Reshaping a nanobody against a bacterial dehydratase

A glutamate, the only acidic residue in the patch, sits toward one end of a largely helical surface on a putative bacterial pterin-4-alpha-carbinolamine dehydratase. That protein is the target, and the binder is a nanobody. The structures and binding changes described here all come from computer predictions, and none is measured.

The target sequence: MNRLSPDEITLHMEQIHGWTRQGEALCKTYKLSGFPAAIAFVTQIGFLAEAAGHHPDIDIRYNKVTLTLTTHDAGGLTMKDFALAAAADEAMG

The starting nanobody: QVQLVETGGGLVQPGGSLRLSCTASGFEVIYYDITWYRQAPGKQRELVAVIRPLTGRTNYTDSVRGRFTISRDNTKNMVYLQMNSLKPEDTAVYYCNVYFSNSWGQGTQVTVSS

Residues are numbered sequentially along each chain, without any antibody numbering scheme. In the starting model, the nanobody's CDR1 loop lies against the target's Met1, Met79, Lys80 and Ala83. CDR2 covers Ala52, Ala83, Leu84 and Ala87 and reaches the glutamate, Glu90, while CDR3 meets Leu11 and His12. Each trial makes a substitution in the best design so far and is judged against it.

1. True or false: Y32T would boost the nanobody's predicted affinity for the target. Tyr32, in CDR1, rests against the target's Met79. True, predicted affinity goes up, and Y32T is carried forward. Threonine keeps the Met79 contact, the binder's Phe27 now joins it there, and the binder's Phe100 settles against both His12 and Met79. The smaller side chain probably makes room for these rings to close in around the flexible, greasy methionine.

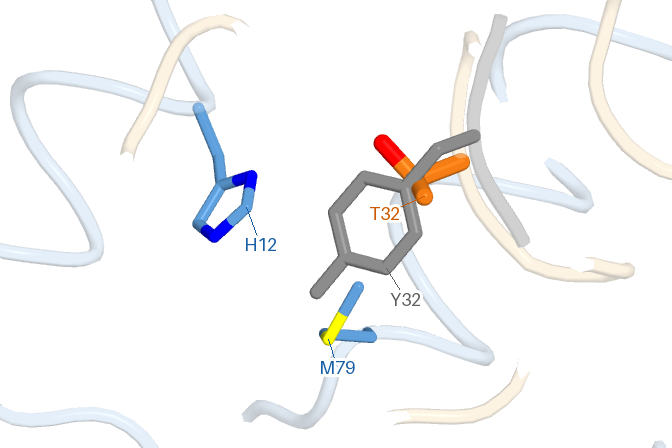
Y32T beside the target's His12 and Met79, with the old side chain in gray, the new one in orange and target residues in blue. Throughout, dashed lines are the polar contacts of just the one model drawn; a bond that most other predictions lack is treated as absent in the text.

2. Is Y31Q predicted to be a gain-of-affinity substitution? Tyr31, also in CDR1, touches the target's Met1, Met79, Lys80 and Ala83 and hydrogen-bonds to the backbone of Ala52. No, it sharply reduces predicted affinity. The variant cannot be placed on the target with confidence, so its contacts are unknown. Glutamine can form hydrogen bonds, but it likely cannot replace a broad ring lying across this surface.

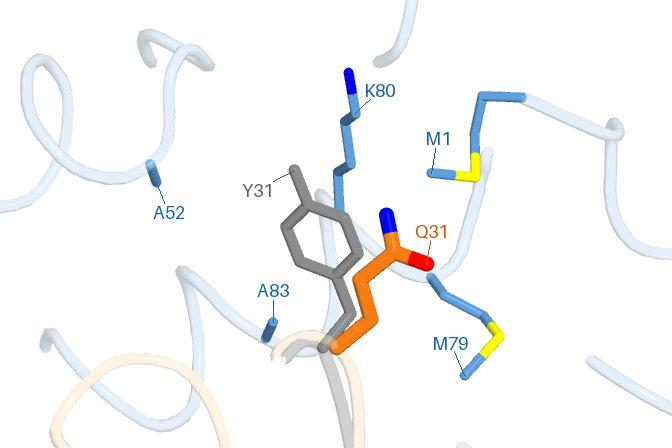
Y31Q overlaid on the earlier design's pose, with the target's Met1, Ala52, Met79, Lys80 and Ala83.

3. Does the F100S variant enhance modelled binding? Phe100, in CDR3, lies against the target's His12 and Met79. No, modelled binding falls steeply, and no reliable pose emerges. Serine is small and polar, so it presumably leaves a gap where the ring spanned the histidine and the methionine.

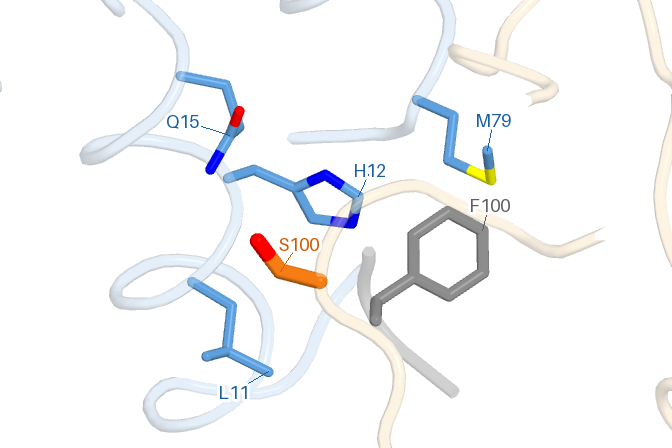
F100S overlaid on the earlier design's pose, with the target's Leu11, His12, Gln15 and Met79.

4. Does Y31R leave predicted binding unchanged? This again replaces the tyrosine that lies across the target's Met1, Met79, Lys80 and Ala83 and bonds to the Ala52 backbone. No, predicted binding goes far down, and the placement of the nanobody becomes uncertain. Arginine is long and has a flat tip, but size alone seems not to be enough. Its positive charge may also sit poorly near the target's Lys80.

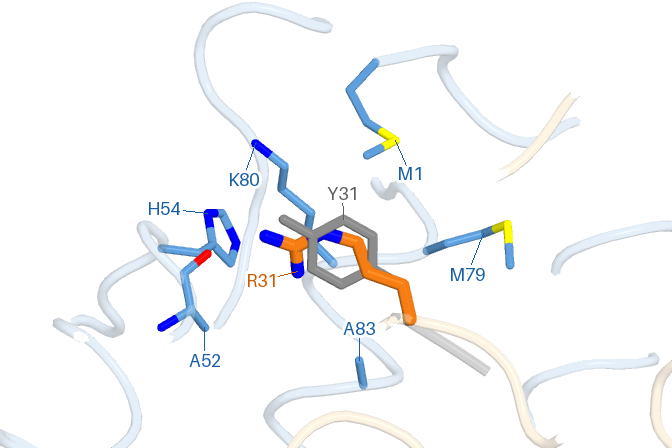
Y31R overlaid on the earlier design's pose, with the target's Met1, Ala52, His54, Met79, Lys80 and Ala83.

5. True or false: R57K would raise the computed affinity. Arg57, in CDR2, forms a salt bridge with the target's Glu90. False; computed affinity drops a long way. Lysine hydrogen-bonds to the backbone of Glu90 instead of pairing with its side chain, and the binder's Phe27 loses touch with Met79. Both residues are positive, so the difference probably lies in arginine's longer reach and forked tip, which suit a carboxylate well.

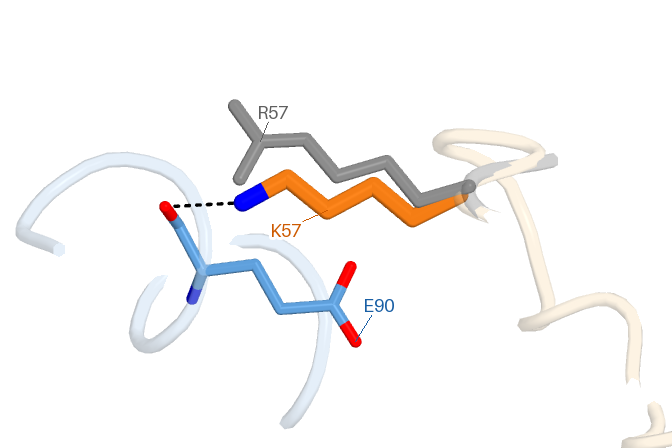
R57K beside the target's Glu90.

6. Is Y99N expected to bring a gain in affinity? Tyr99, in CDR3, leans on the target's His12 and Gln15 and hydrogen-bonds to His12. No, expected affinity is greatly reduced. Asparagine only grazes Gln15, and the binder's Phe27, Tyr31 and Thr32 all lose their contacts with Met79. The short side chain apparently cannot fill the ring's place, and losing that support may shift CDR1 as well.

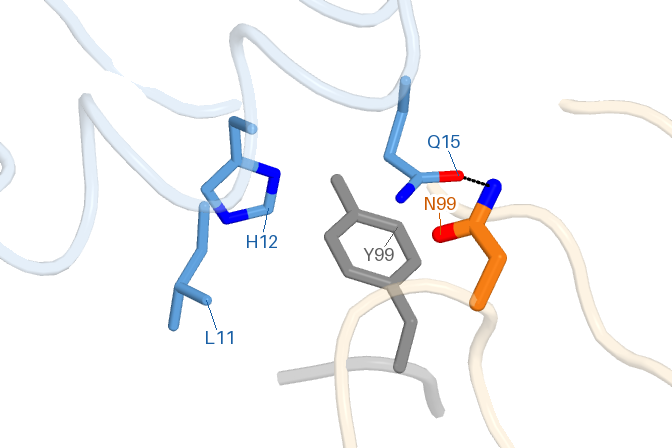
Y99N beside the target's Leu11, His12 and Gln15.

7. Does the L54N variant enhance binding in the model? Leu54, in CDR2, nestles among the target's Ala52, Ala83, Leu84 and Ala87. No, modelled binding is much weaker, with no trustworthy pose to inspect. Asparagine is close to leucine in shape, but these alanine and leucine side chains offer its amide no hydrogen-bond partners. Burying it there is probably costly.

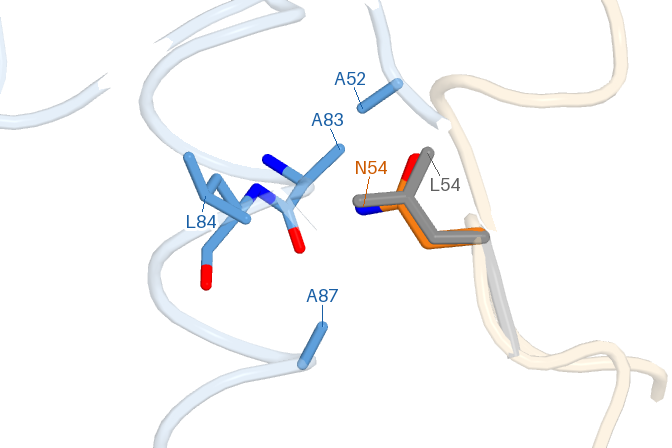
L54N overlaid on the earlier design's pose, with the target's Ala52, Ala83, Leu84 and Ala87.

8. Does Y99E leave computed binding unchanged? The tyrosine being replaced contacts the target's His12 and Gln15, with a hydrogen bond to the histidine. No, computed binding goes down. Glutamate just brushes Gln15, while the binder's Phe27, Thr32 and Phe100 come away from Met79. A carboxylate could in principle pair with histidine, but this one does not, and the missing ring again looks like the problem.

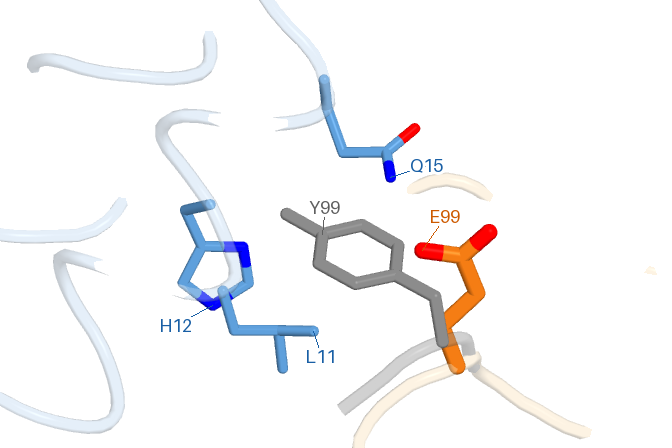
Y99E beside the target's Leu11, His12 and Gln15.

9. True or false: Y99F would boost predicted affinity. Tyr99 still sits against the target's His12 and Gln15, and the substitution removes only its hydroxyl. True, predicted affinity goes up, and Y99F joins Y32T in the best design so far. The hydrogen bond to His12 is gone, but phenylalanine stays against His12 and Gln15 and also touches Leu11. This suggests that the ring does the useful work, and that without a hydroxyl it can settle closer to the nonpolar leucine.

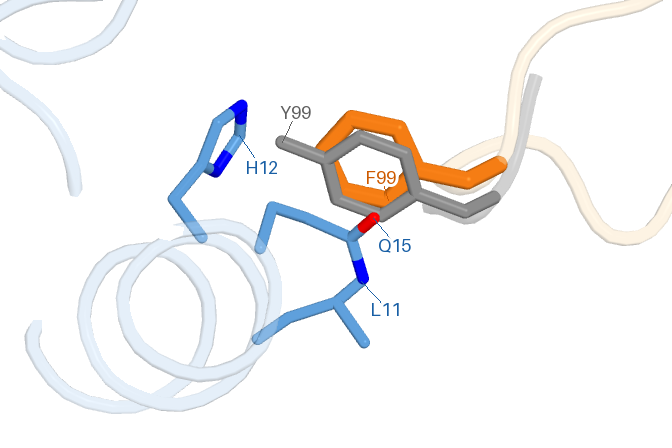
Y99F beside the target's Leu11, His12 and Gln15.

10. Is R57P a gain-of-affinity substitution in the model? Arg57 lies against the target's Glu90 and makes a salt bridge with it. No, it reduces modelled affinity. Proline scarcely reaches Glu90, the binder's Thr55 loses both its hydrogen bond and its packing there, and the binder's Leu54 lifts off Ala87. Besides removing the charge, proline restricts the backbone, which may explain why its CDR2 neighbors are disturbed.

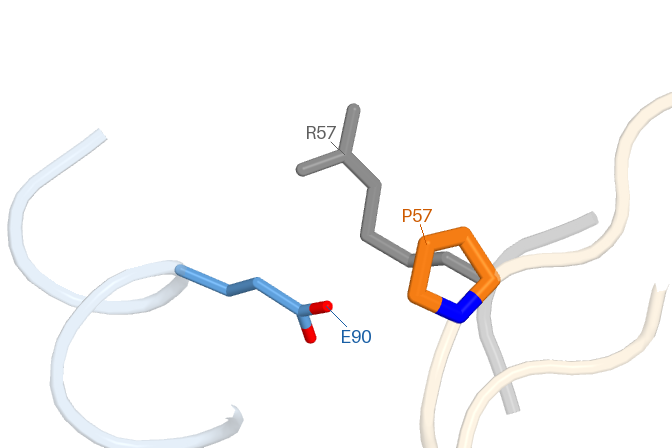
R57P beside the target's Glu90.

11. Does the Y31V variant enhance predicted binding? Tyr31 retains its contacts with the target's Met1, Met79, Lys80 and Ala83 and its bond to the Ala52 backbone. No, predicted binding is greatly reduced, and the variant has no dependable pose. Valine is nonpolar, but it is probably too short to cover the same surface, and its side chain cannot hydrogen-bond.

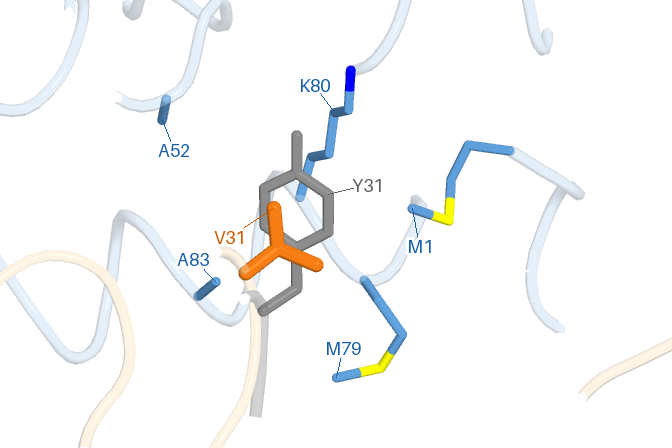
Y31V beside the target's Met1, Ala52, Met79, Lys80 and Ala83.

12. Does F99L leave expected binding unchanged? Phe99 rests on the target's Leu11, His12 and Gln15. No, expected binding goes down sharply, and the model cannot settle on a convincing complex. Since leucine is also hydrophobic, greasiness alone seems insufficient. Together with the other variants at this position, the result points to a need for a flat aromatic face against His12.

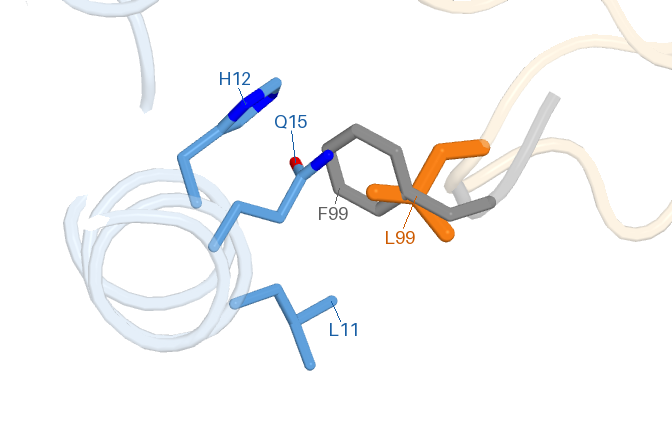
F99L beside the target's Leu11, His12 and Gln15.

13. True or false: E28L would improve the computed affinity. Glu28, in CDR1, sits at the rim of the interface and only skims the target's Met1. False; computed affinity goes down. Leucine makes similarly faint contact with Met1, so the contacts do not explain the loss.

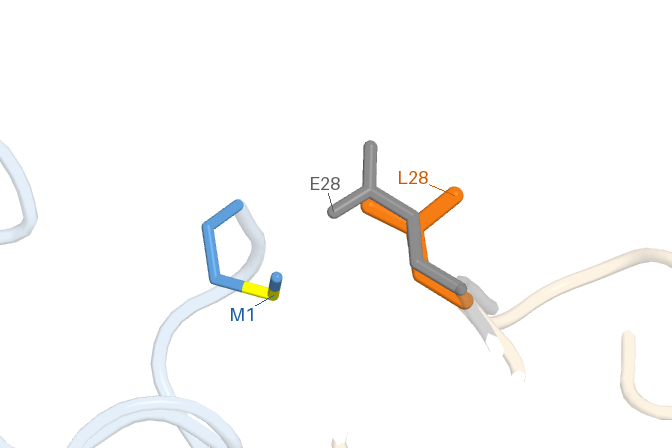
E28L beside the target's Met1.

14. Is P53I predicted to gain affinity? Pro53, in CDR2, presses against the target's Ala83. No, predicted affinity is far lower, and the pose is too uncertain to read. Proline may hold the loop in a shape that presents the neighboring Leu54 to the target. Isoleucine would give up that constraint and could crowd the helix around Ala83.

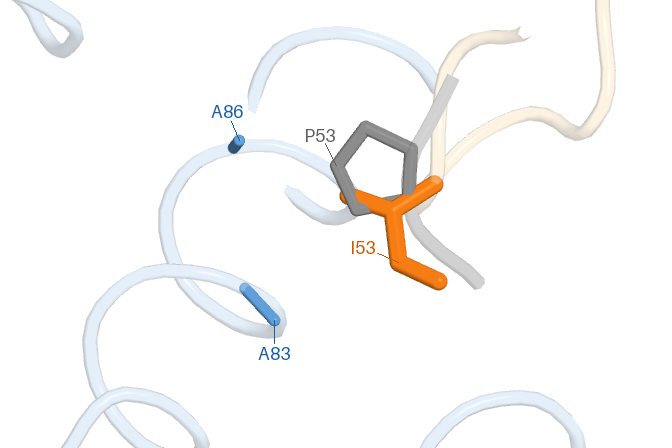
P53I overlaid on the earlier design's pose, with the target's Ala83 and Ala86.

15. Does the Y31E variant enhance modelled binding? The original tyrosine bonds to the target's Ala52 backbone and touches Met1, Met79, Ala83 and the positively charged Lys80. No, modelled binding falls a long way, and no credible pose is found. Any attraction between glutamate and Lys80 apparently cannot make up for losing the ring and placing a charge among mostly nonpolar side chains.

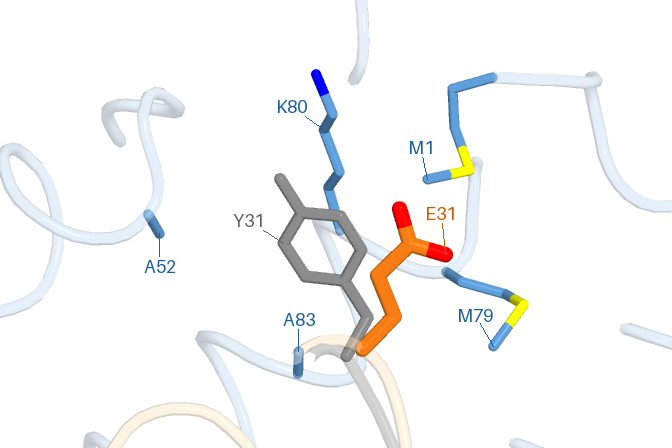
Y31E overlaid on the earlier design's pose, with the target's Met1, Ala52, Met79, Lys80 and Ala83.

16. Does L54I leave predicted binding unchanged? Leu54 sits among the target's Ala52, Ala83, Leu84 and Ala87, and isoleucine is its isomer. No, predicted binding goes up, and L54I is kept alongside Y32T + Y99F. Isoleucine preserves those contacts and also reaches Leu48, while the binder's Thr55 comes to rest on Ala87. Moving the branch closer to the backbone seems to fit this nonpolar hollow more snugly.

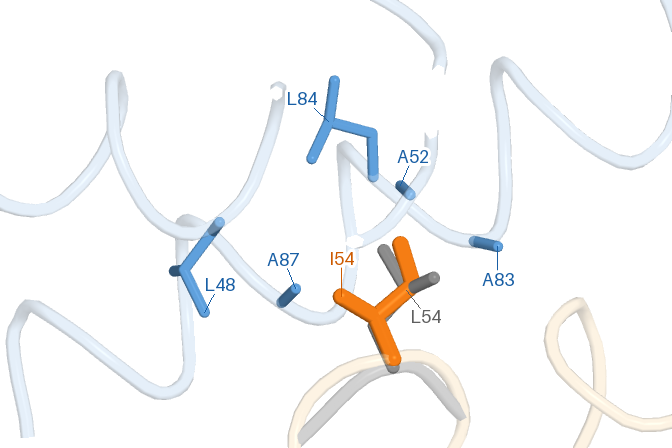
L54I beside the target's Leu48, Ala52, Ala83, Leu84 and Ala87.

17. True or false: Y31V would boost predicted affinity now that Ile54 is in place. Tyr31 still spans the target's Met1, Met79, Lys80 and Ala83 and bonds to the Ala52 backbone. False; predicted affinity again drops steeply. This time there is a pose to examine, in which valine touches Met79, Lys80 and Ala83 but loses Met1 and the hydrogen bond. That supports the idea that tyrosine's reach and hydroxyl matter here, though it does not separate the two.

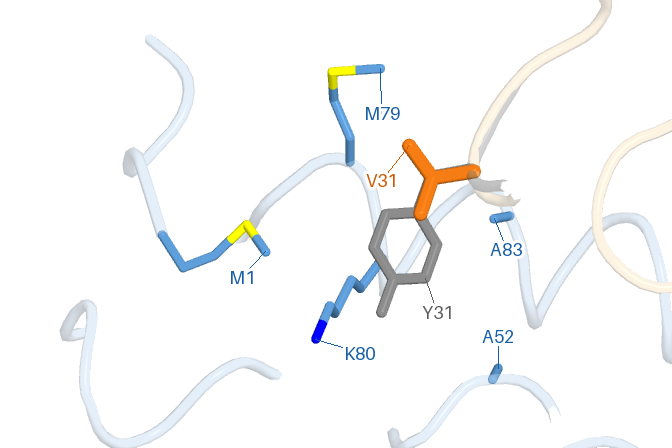
Y31V beside the target's Met1, Ala52, Met79, Lys80 and Ala83.

The best design overall is Y32T + L54I + Y99F. It is predicted to bind far better than the starting nanobody, and its interface is modelled with confidence.

Its sequence: QVQLVETGGGLVQPGGSLRLSCTASGFEVIYTDITWYRQAPGKQRELVAVIRPITGRTNYTDSVRGRFTISRDNTKNMVYLQMNSLKPEDTAVYYCNVFFSNSWGQGTQVTVSS

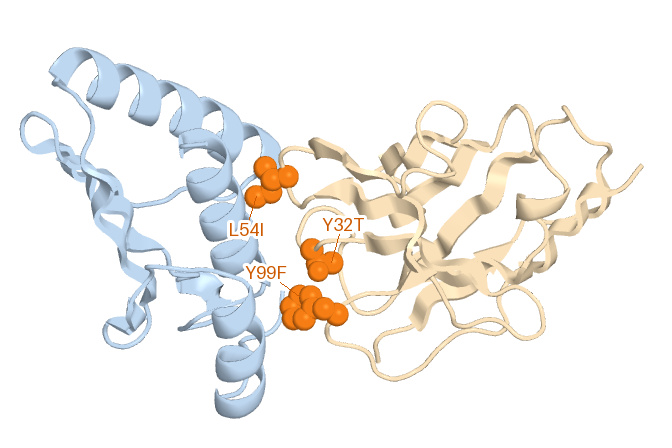
The whole final complex, with the target in pale blue, the binder in pale orange and the side chains that differ from the start as orange spheres.

So what does this target want from a binder? The predictions favor closely fitted nonpolar side chains across most of the site. Around the target's Met79, they favor tyrosine at binder position 31, which also bonds to the Ala52 backbone, and a compact threonine at 32, which seems to leave room for the binder's Phe27 and Phe100. Against the target's His12, they favor aromatic rings at 99 and 100, with phenylalanine ahead of tyrosine at 99. The hollow lined by the target's Leu48, Ala52, Ala83, Leu84 and Ala87 suits a branched hydrophobic residue at 54, isoleucine more than leucine, with proline kept at 53.

At the target's Glu90, the predictions favor arginine at binder position 57. The binder's Arg52 adds a salt bridge and Thr55 a hydrogen bond there, although neither is tested by substitution. The changes to avoid, on these predictions, are nonaromatic residues at 31, 99 or 100, a polar residue at 54, isoleucine at 53, lysine or proline at 57, and leucine in place of Glu28 at the rim.